# Side-chain swaps in a minibinder against basic blue protein

The target is basic blue protein from Pentapetalae.

Target sequence: MGQERGSAMIWLTLLLCFQSSFAATFMVGDASGWGFGVSNWPNGKSFKAGDVLEFKYNRPNHDVAVVDKEGYESCYVADDAQVFETGDDLITLQQGHNYFVCGFPAHCNNGMKIAVTAT

Starting binder sequence: VEELIRELDRVARTYSSKRAKKVFHRYRRGIDFILNHPVSQGSIESAIRNAERISSDMAPLKAMIIRVLERLLEEQRRRDAQ

Computed backbone of the complex, before any changes:
Amino acid sequence: MGQERGSAMIWLTLLLCFQSSFAATFMVGDASGWGFGVSNWPNGKSFKAGDVLEFKYNRPNHDVAVVDKEGYESCYVADDAQVFETGDDLITLQQGHNYFVCGFPAHCNNGMKIAVTAT
Amino acid sequence: VEELIRELDRVARTYSSKRAKKVFHRYRRGIDFILNHPVSQGSIESAIRNAERISSDMAPLKAMIIRVLERLLEEQRRRDAQ
């Protein structure tokens, strides 16, 4: 009884420590996924460096480009920018400002852009 | 605009580099979106400004992308004026 309780307490403690130490994963756009109208999705959320954003979309319709502030504001994706296009992209947040756009013309301007600050 | 898109597609086929293909697919998908959805003139203007920043080592592809977008902008301006 005591050994089984001590063993279970150790595993429960380890699980709880893992949960408090684990990076959180956020589905961008929640159930709607990566699409038009997500720009306000980050509002009211708290992000930490190391948290993961998941961008889920129908693969032929969109991509996810990592851009700087200027690229976010102008919807510009440099020729050598890091671009993900798998349809289920998992991207780890860096400390500070993180900017993501759909790199297809007109998509970013129509709301396929987010700005996320991670602390 | 269909004739210009066919020429764009032809020019794009002359490129083999991964970078050029990514640039082409990005703009080609945007052109398809503009053809099939209501978009503002500003969105097309923004796309043109961004296309002007395409590397000069892809000048023929860049020129065709811009020509298609300029035609789409002209067509959108006509629709908005009606």

All structures and binding outcomes here are computed predictions, and none has been tested by experiment.

## The target's acidic residues and Ser74–Tyr76 segment

The first variant combines the binder swaps R19Y, Y27I and R53K and is predicted to weaken binding greatly relative to the starting design, which remains the template (the best design so far). In the template, Arg19 and Arg53 form salt bridges with target Asp79 and Glu70, respectively, while Tyr27 rests on target Pro105. Tyrosine cannot replace Arg19's charge, but the variant has no reliable pose and the three effects cannot be separated.

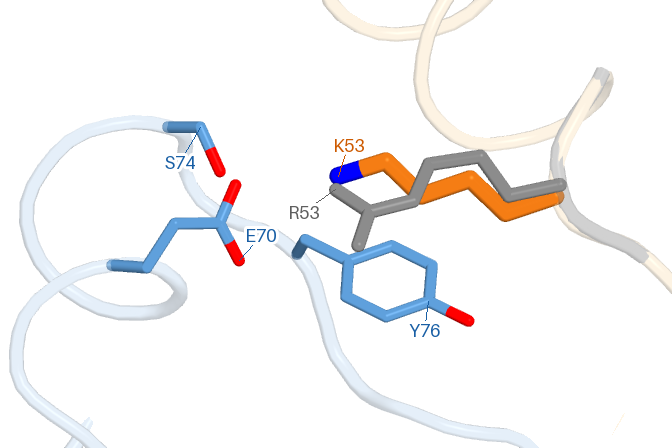
R53K overlaid on the template's pose, with the old side chain gray, the new one orange and target Glu70, Ser74 and Tyr76 blue. Throughout, dashed lines are the polar contacts of just the one model drawn; the text counts only contacts that most of the models share.

Together, R19A, G30Y and N50F are predicted to diminish binding sharply. The template's Asn50 hydrogen bonds to the backbone of target Ser74 and Cys75, which a phenylalanine side chain cannot do. The variant, whose placement is uncertain, also lacks Arg19's charge and adds bulk near target Phe104 and Pro105.

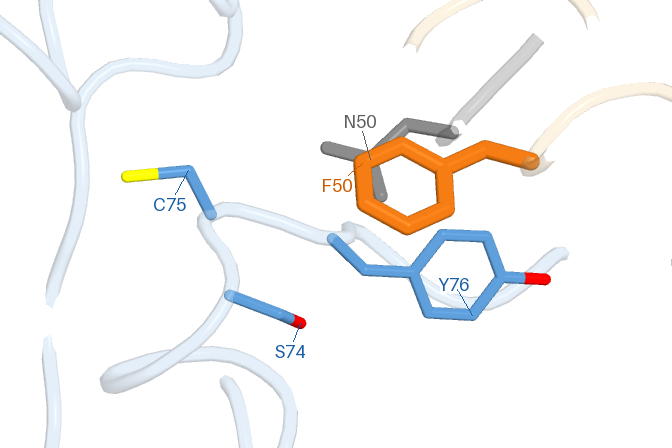
N50F beside target Ser74, Cys75 and Tyr76.

A variant with G30I, S43R and N50K is also predicted to weaken binding greatly. All three side chains grow, including the one at Ser43, which lies against target Ala106 in the template. Crowding or loss of Asn50's hydrogen bonds could be responsible, though no dependable pose shows which.

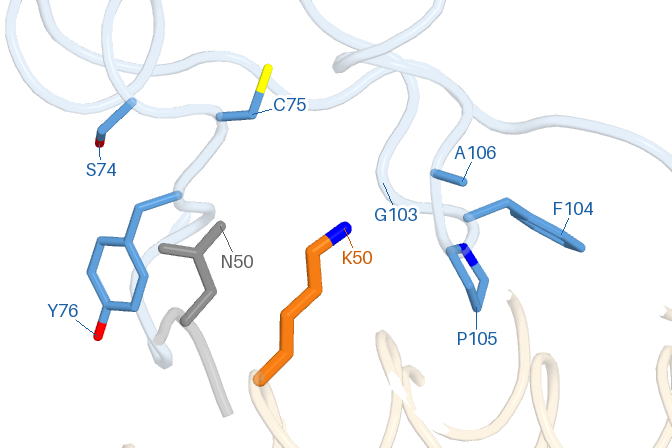
N50K with target Ser74 to Tyr76 and Gly103 to Ala106.

## The target's Gly103–Asn110 loop and its surroundings

The combination of F24Y, R26H and A47I is predicted to strengthen binding. His26 keeps the arginine's contacts with target Gly103 and Phe104, gives up Val77 and gains a hydrogen bond to target Asp63. Where Ala47 only grazes target Pro105, Ile47 nestles against Pro105, Ala106 and Asn109, plausibly filling spare room. Neither residue at position 24 touches the target consistently.

Elsewhere, binder Phe33 gains contact with target Asn110, and binder Ser55 loses its backbone hydrogen bond to target Asp79. No single swap can be credited, and all three enter the template.

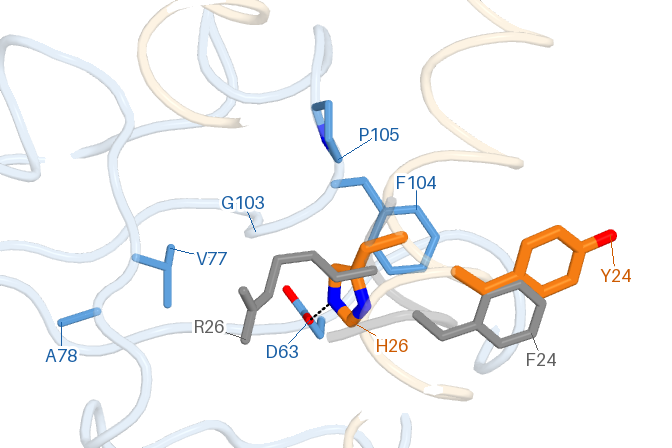
R26H and F24Y with target Asp63, Val77, Ala78 and Gly103 to Pro105.

Introducing F33N, S46D and R53L is predicted to diminish binding severely, leaving no trustworthy pose. The template's Phe33 sits against target Phe36, Ala106, His107 and Asn110, a partly aromatic patch that a small polar asparagine probably covers poorly. The other swaps remove the salt bridge to target Glu70 and put a negative charge near target Ser74 and Asn109.

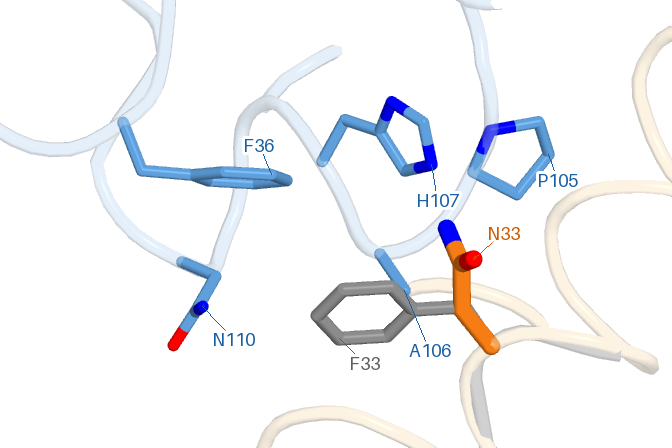
F33N overlaid on the template's pose, with target Phe36, Pro105, Ala106, His107 and Asn110.

H25D, F33S and I47M are jointly predicted to weaken binding greatly. The Phe33 ring is again removed, along with the His25 ring that leans on target Phe104, and a flexible methionine replaces the branched Ile47. Poorer packing along the target loop is a reasonable inference, although the variant cannot be placed reliably.

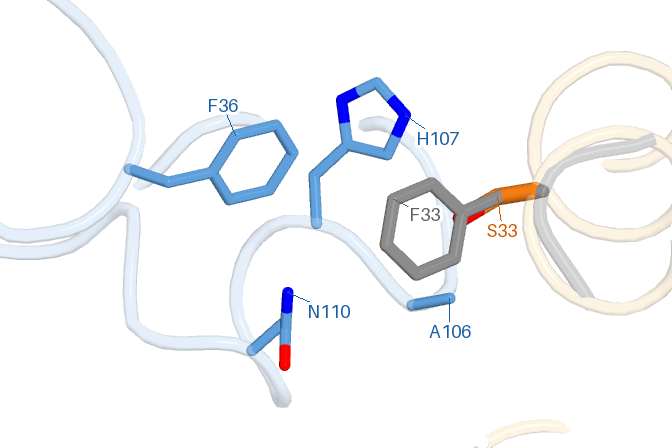
F33S overlaid on the template's pose, with target Phe36, Ala106, His107 and Asn110.

The next variant carries R19L, K22Y and Y27F, which are predicted to diminish binding sharply. Leucine cannot keep the salt bridge to target Asp79, and position 27 loses its hydroxyl beside target Pro105. The template's Lys22 only brushes target Val83 and Glu85, though its charge may suit the glutamate. With the new pose unresolved, the cause remains open.

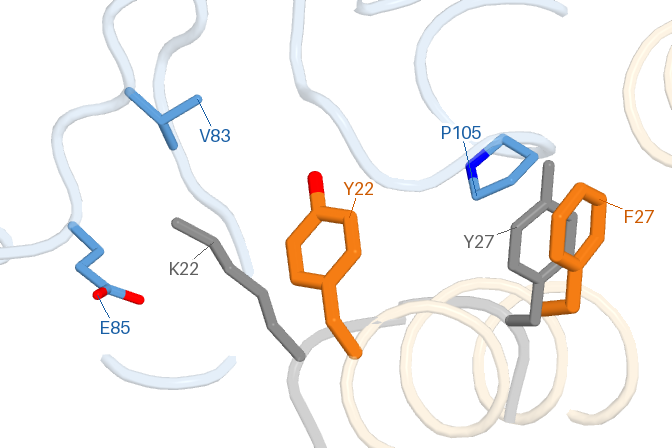
K22Y and Y27F with target Val83, Glu85 and Pro105.

On its own, R53A is predicted to weaken binding. Arg53 pairs with target Glu70 and lies along target Tyr76, whereas alanine loses the salt bridge and scarcely reaches the ring. Either loss could matter, since arginine offers both a charged tip and a long nonpolar stem.

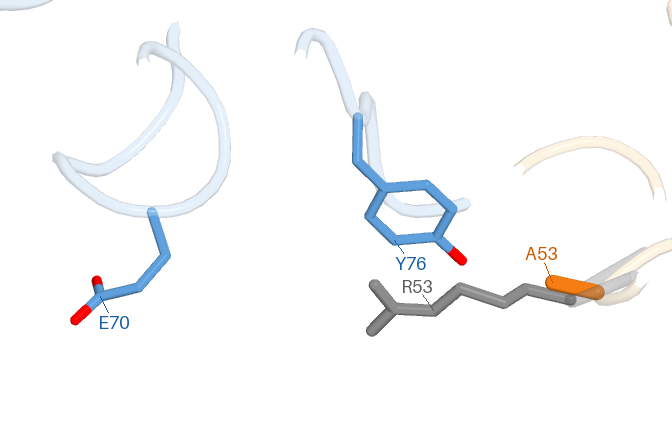
R53A beside target Glu70 and Tyr76.

Combining H26R, I47A and N50E is predicted to diminish binding greatly, and no settled pose emerges. Two swaps restore starting residues, giving up the histidine that bonds to target Asp63 and the isoleucine that meets the target loop. The starting design has a defined pose with those residues, so suspicion also falls on Glu50, whose carboxylate cannot donate hydrogen bonds to the target backbone as asparagine can.

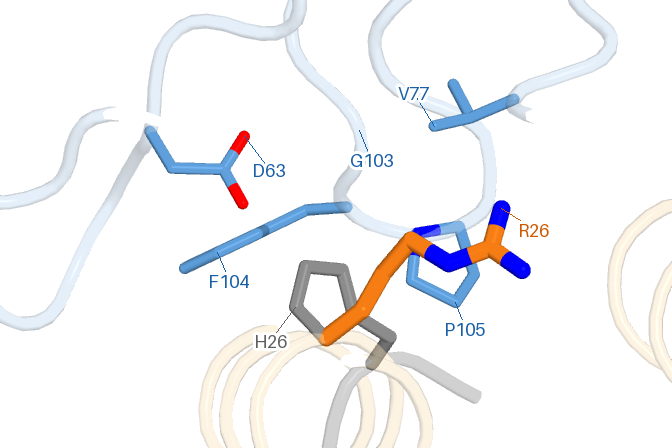
H26R with target Asp63, Val77 and Gly103 to Pro105.

The single swap Y27W is predicted to weaken binding. Tryptophan rests on target Pro105 as tyrosine does, and binder Ser46 even gains a hydrogen bond to target Asn109. The contacts do not explain the decline.

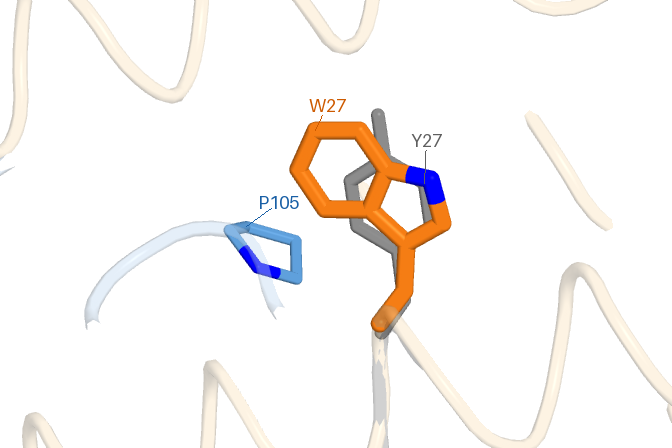
Y27W beside target Pro105.

G30L, also made alone, is predicted to diminish binding severely. The template's Gly30, in helix 2, lightly touches target Pro105 and Ala106, and with leucine there the binder has no reliable placement. The helix probably passes too close to the loop to admit a bulky side chain, which would also fit the earlier variants containing G30Y and G30I. A position with little contact does not necessarily have room to spare.

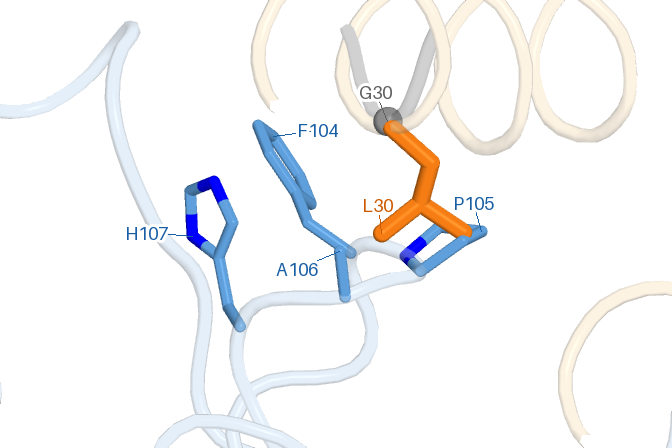
G30L overlaid on the template's pose, with target Phe104 to His107.

A variant bearing R19L, G30Y and F33W is predicted to weaken binding greatly. It removes the salt bridge to target Asp79 and enlarges two residues facing the target loop, leaving the pose uncertain. Bulk at position 30 could suffice to explain this, so little can be concluded about Trp33.

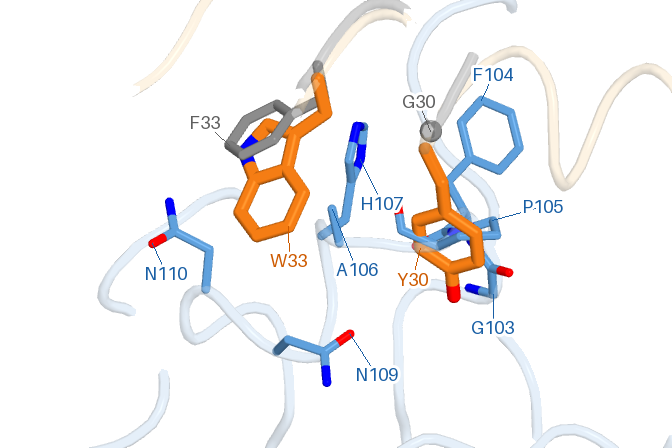
F33W and G30Y overlaid on the template's pose, with target Gly103 to His107, Asn109 and Asn110.

## Around target Asn109, Asn61 and Phe104

Together, S46N, R53P and R71E are predicted to boost binding. Whereas Ser46 only skims target Ser74 and Asn109, the longer Asn46 hydrogen bonds to both, engaging Ser74 through its backbone. Pro53, in a binder loop, gives up the salt bridge to target Glu70 but stays against target Tyr76. Set beside R53A, this suggests that covering the tyrosine may matter more than the charge, although the accompanying swaps could mask a cost.

Position 71, in helix 4, has no consistent target contact before or after. Binder Ile34 and Ser43 gain contacts with target Ala106 and Asn109, respectively. The three swaps pass into the template as a group.

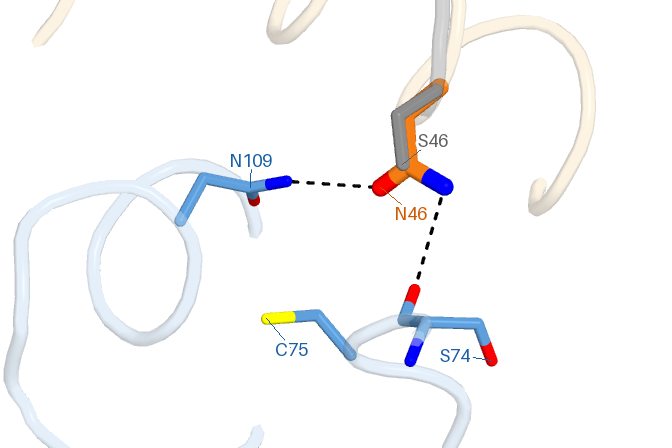
S46N with target Ser74, Cys75 and Asn109.

R29V alone is predicted to strengthen binding greatly. Valine loses the arginine's hydrogen bond to target Asn61 but stays in contact with Asn61 and Phe104, and binder His25 now hydrogen bonds to that asparagine. A compact nonpolar side chain may cover this surface without the cost of immobilizing and partly burying a long, charged one. Val29 joins the template.

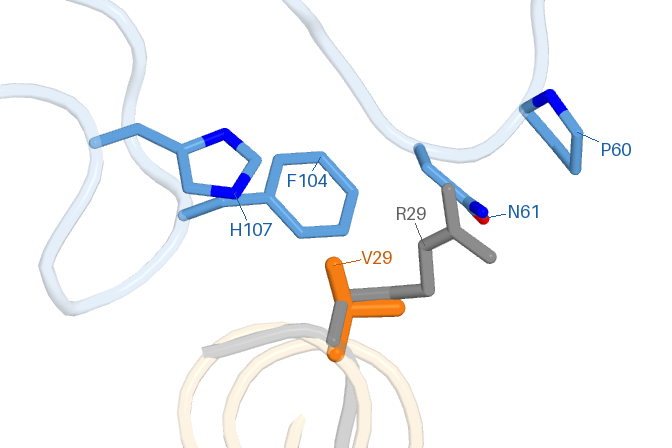
R29V with target Pro60, Asn61, Phe104 and His107.

The swap H26I is predicted to diminish binding. In the current template, His26 hydrogen bonds to the backbone of target Gly103 and touches Phe104. Isoleucine contacts target Phe104 and Pro105 but cannot form that bond, and the added nonpolar contact apparently does not compensate.

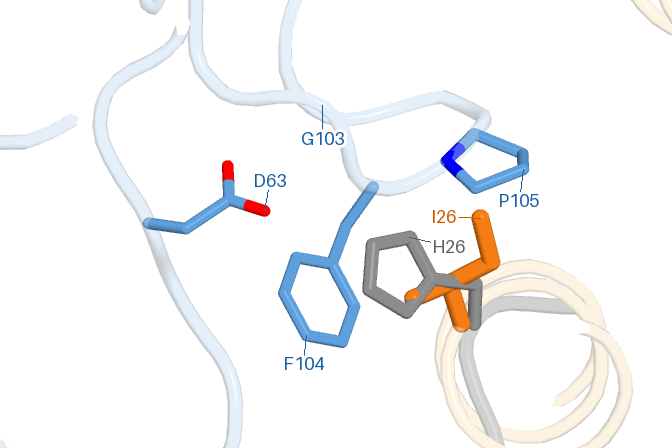
H26I with target Asp63 and Gly103 to Pro105.

With S43D, binding is predicted to stay about the same. Serine and aspartate both lie against target Asn109, and the added charge finds no new partner. The template keeps Ser43.

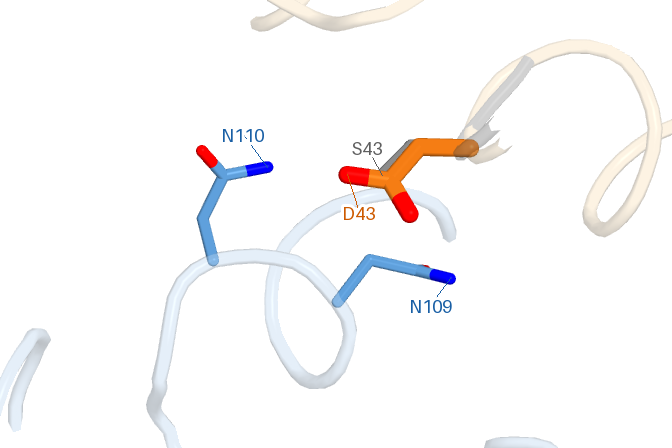
S43D beside target Asn109 and Asn110.

Y27F, N46S and I47M in combination are predicted to weaken binding sharply. The swaps look conservative, yet they remove Tyr27's hydroxyl, the Asn46 amide that links target Ser74 and Asn109, and Ile47's branched shape. Y27F and I47M each occur in an earlier variant that likewise lacks a dependable pose, but neither is tested alone.

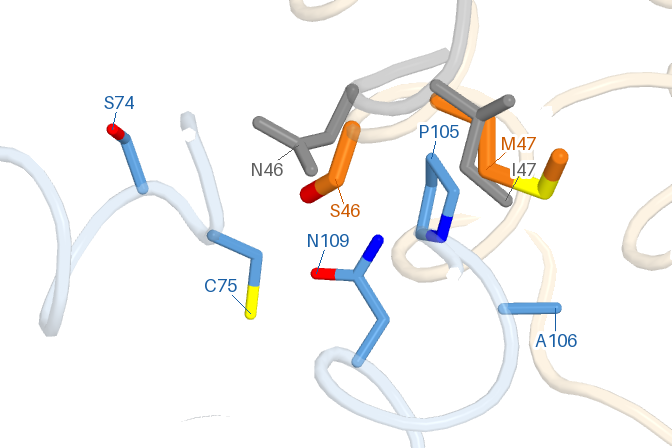
I47M and N46S with target Ser74, Cys75, Pro105, Ala106 and Asn109.

A variant with H26Y, Y27Q and G30Y is predicted to diminish binding greatly. It replaces the histidine bonded to target Gly103, takes an aromatic ring away from target Pro105 and again enlarges position 30. No reliable pose is available, but crowding like that inferred for G30L is plausible.

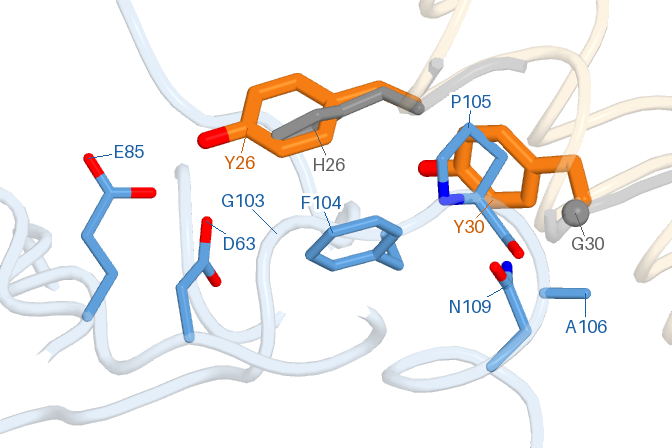
H26Y and G30Y overlaid on the template's pose, with target Asp63, Glu85, Gly103 to Ala106 and Asn109.

## The interface as a whole

The best design is the template produced by R29V. It carries F24Y, R26H, R29V, S46N, A47I, R53P and R71E, which together are predicted to strengthen binding greatly over the start, and its interface is modelled with confidence.

Final binder sequence: VEELIRELDRVARTYSSKRAKKVYHHYRVGIDFILNHPVSQGSIENIIRNAEPISSDMAPLKAMIIRVLEELLEEQRRRDAQ

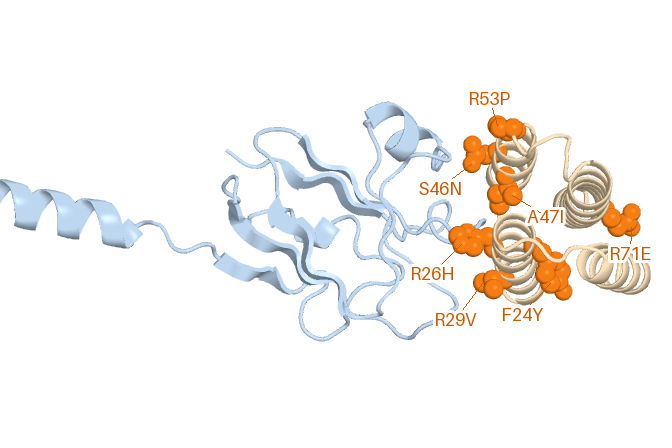
The final complex, with the target pale blue, the binder pale orange and side chains that differ from the start as orange spheres.

The predictions favor a binder that fits closely around the target's Gly103–Asn110 loop. On helix 2, this means a compact valine at 29 against target Asn61 and Phe104, and glycine at 30 where space appears tight. Tyrosine is preferred to tryptophan at 27, over target Pro105. Histidines at 25 and 26 combine contact with target Phe104 and hydrogen bonds, the first to target Pro60 and Asn61 and the second to target Gly103. Binder Phe33 covers the patch around target Phe36 and His107, with Ile34 alongside on target Ala106.

On helix 3, the favored design places a branched isoleucine at 47 against the same loop. Asparagines at 46 and 50 supply neutral amides for the backbone of target Ser74 and Cys75 and for target Asn109, while position 43 accepts serine or aspartate. At the edges, binder Pro53 covers target Tyr76 and binder Arg19 pairs with target Asp79. Support for the residues at 19, 25, 33, 46, 47, 50 and 53 comes mainly from grouped swaps, so their individual importance is less certain.

The predictions argue most clearly against bulk at 30 and arginine at 29, followed by isoleucine at 26, tryptophan at 27 and alanine at 53. They also counsel caution in replacing binder Arg19, Phe33 or Asn50, since every variant that does so is predicted to weaken binding greatly.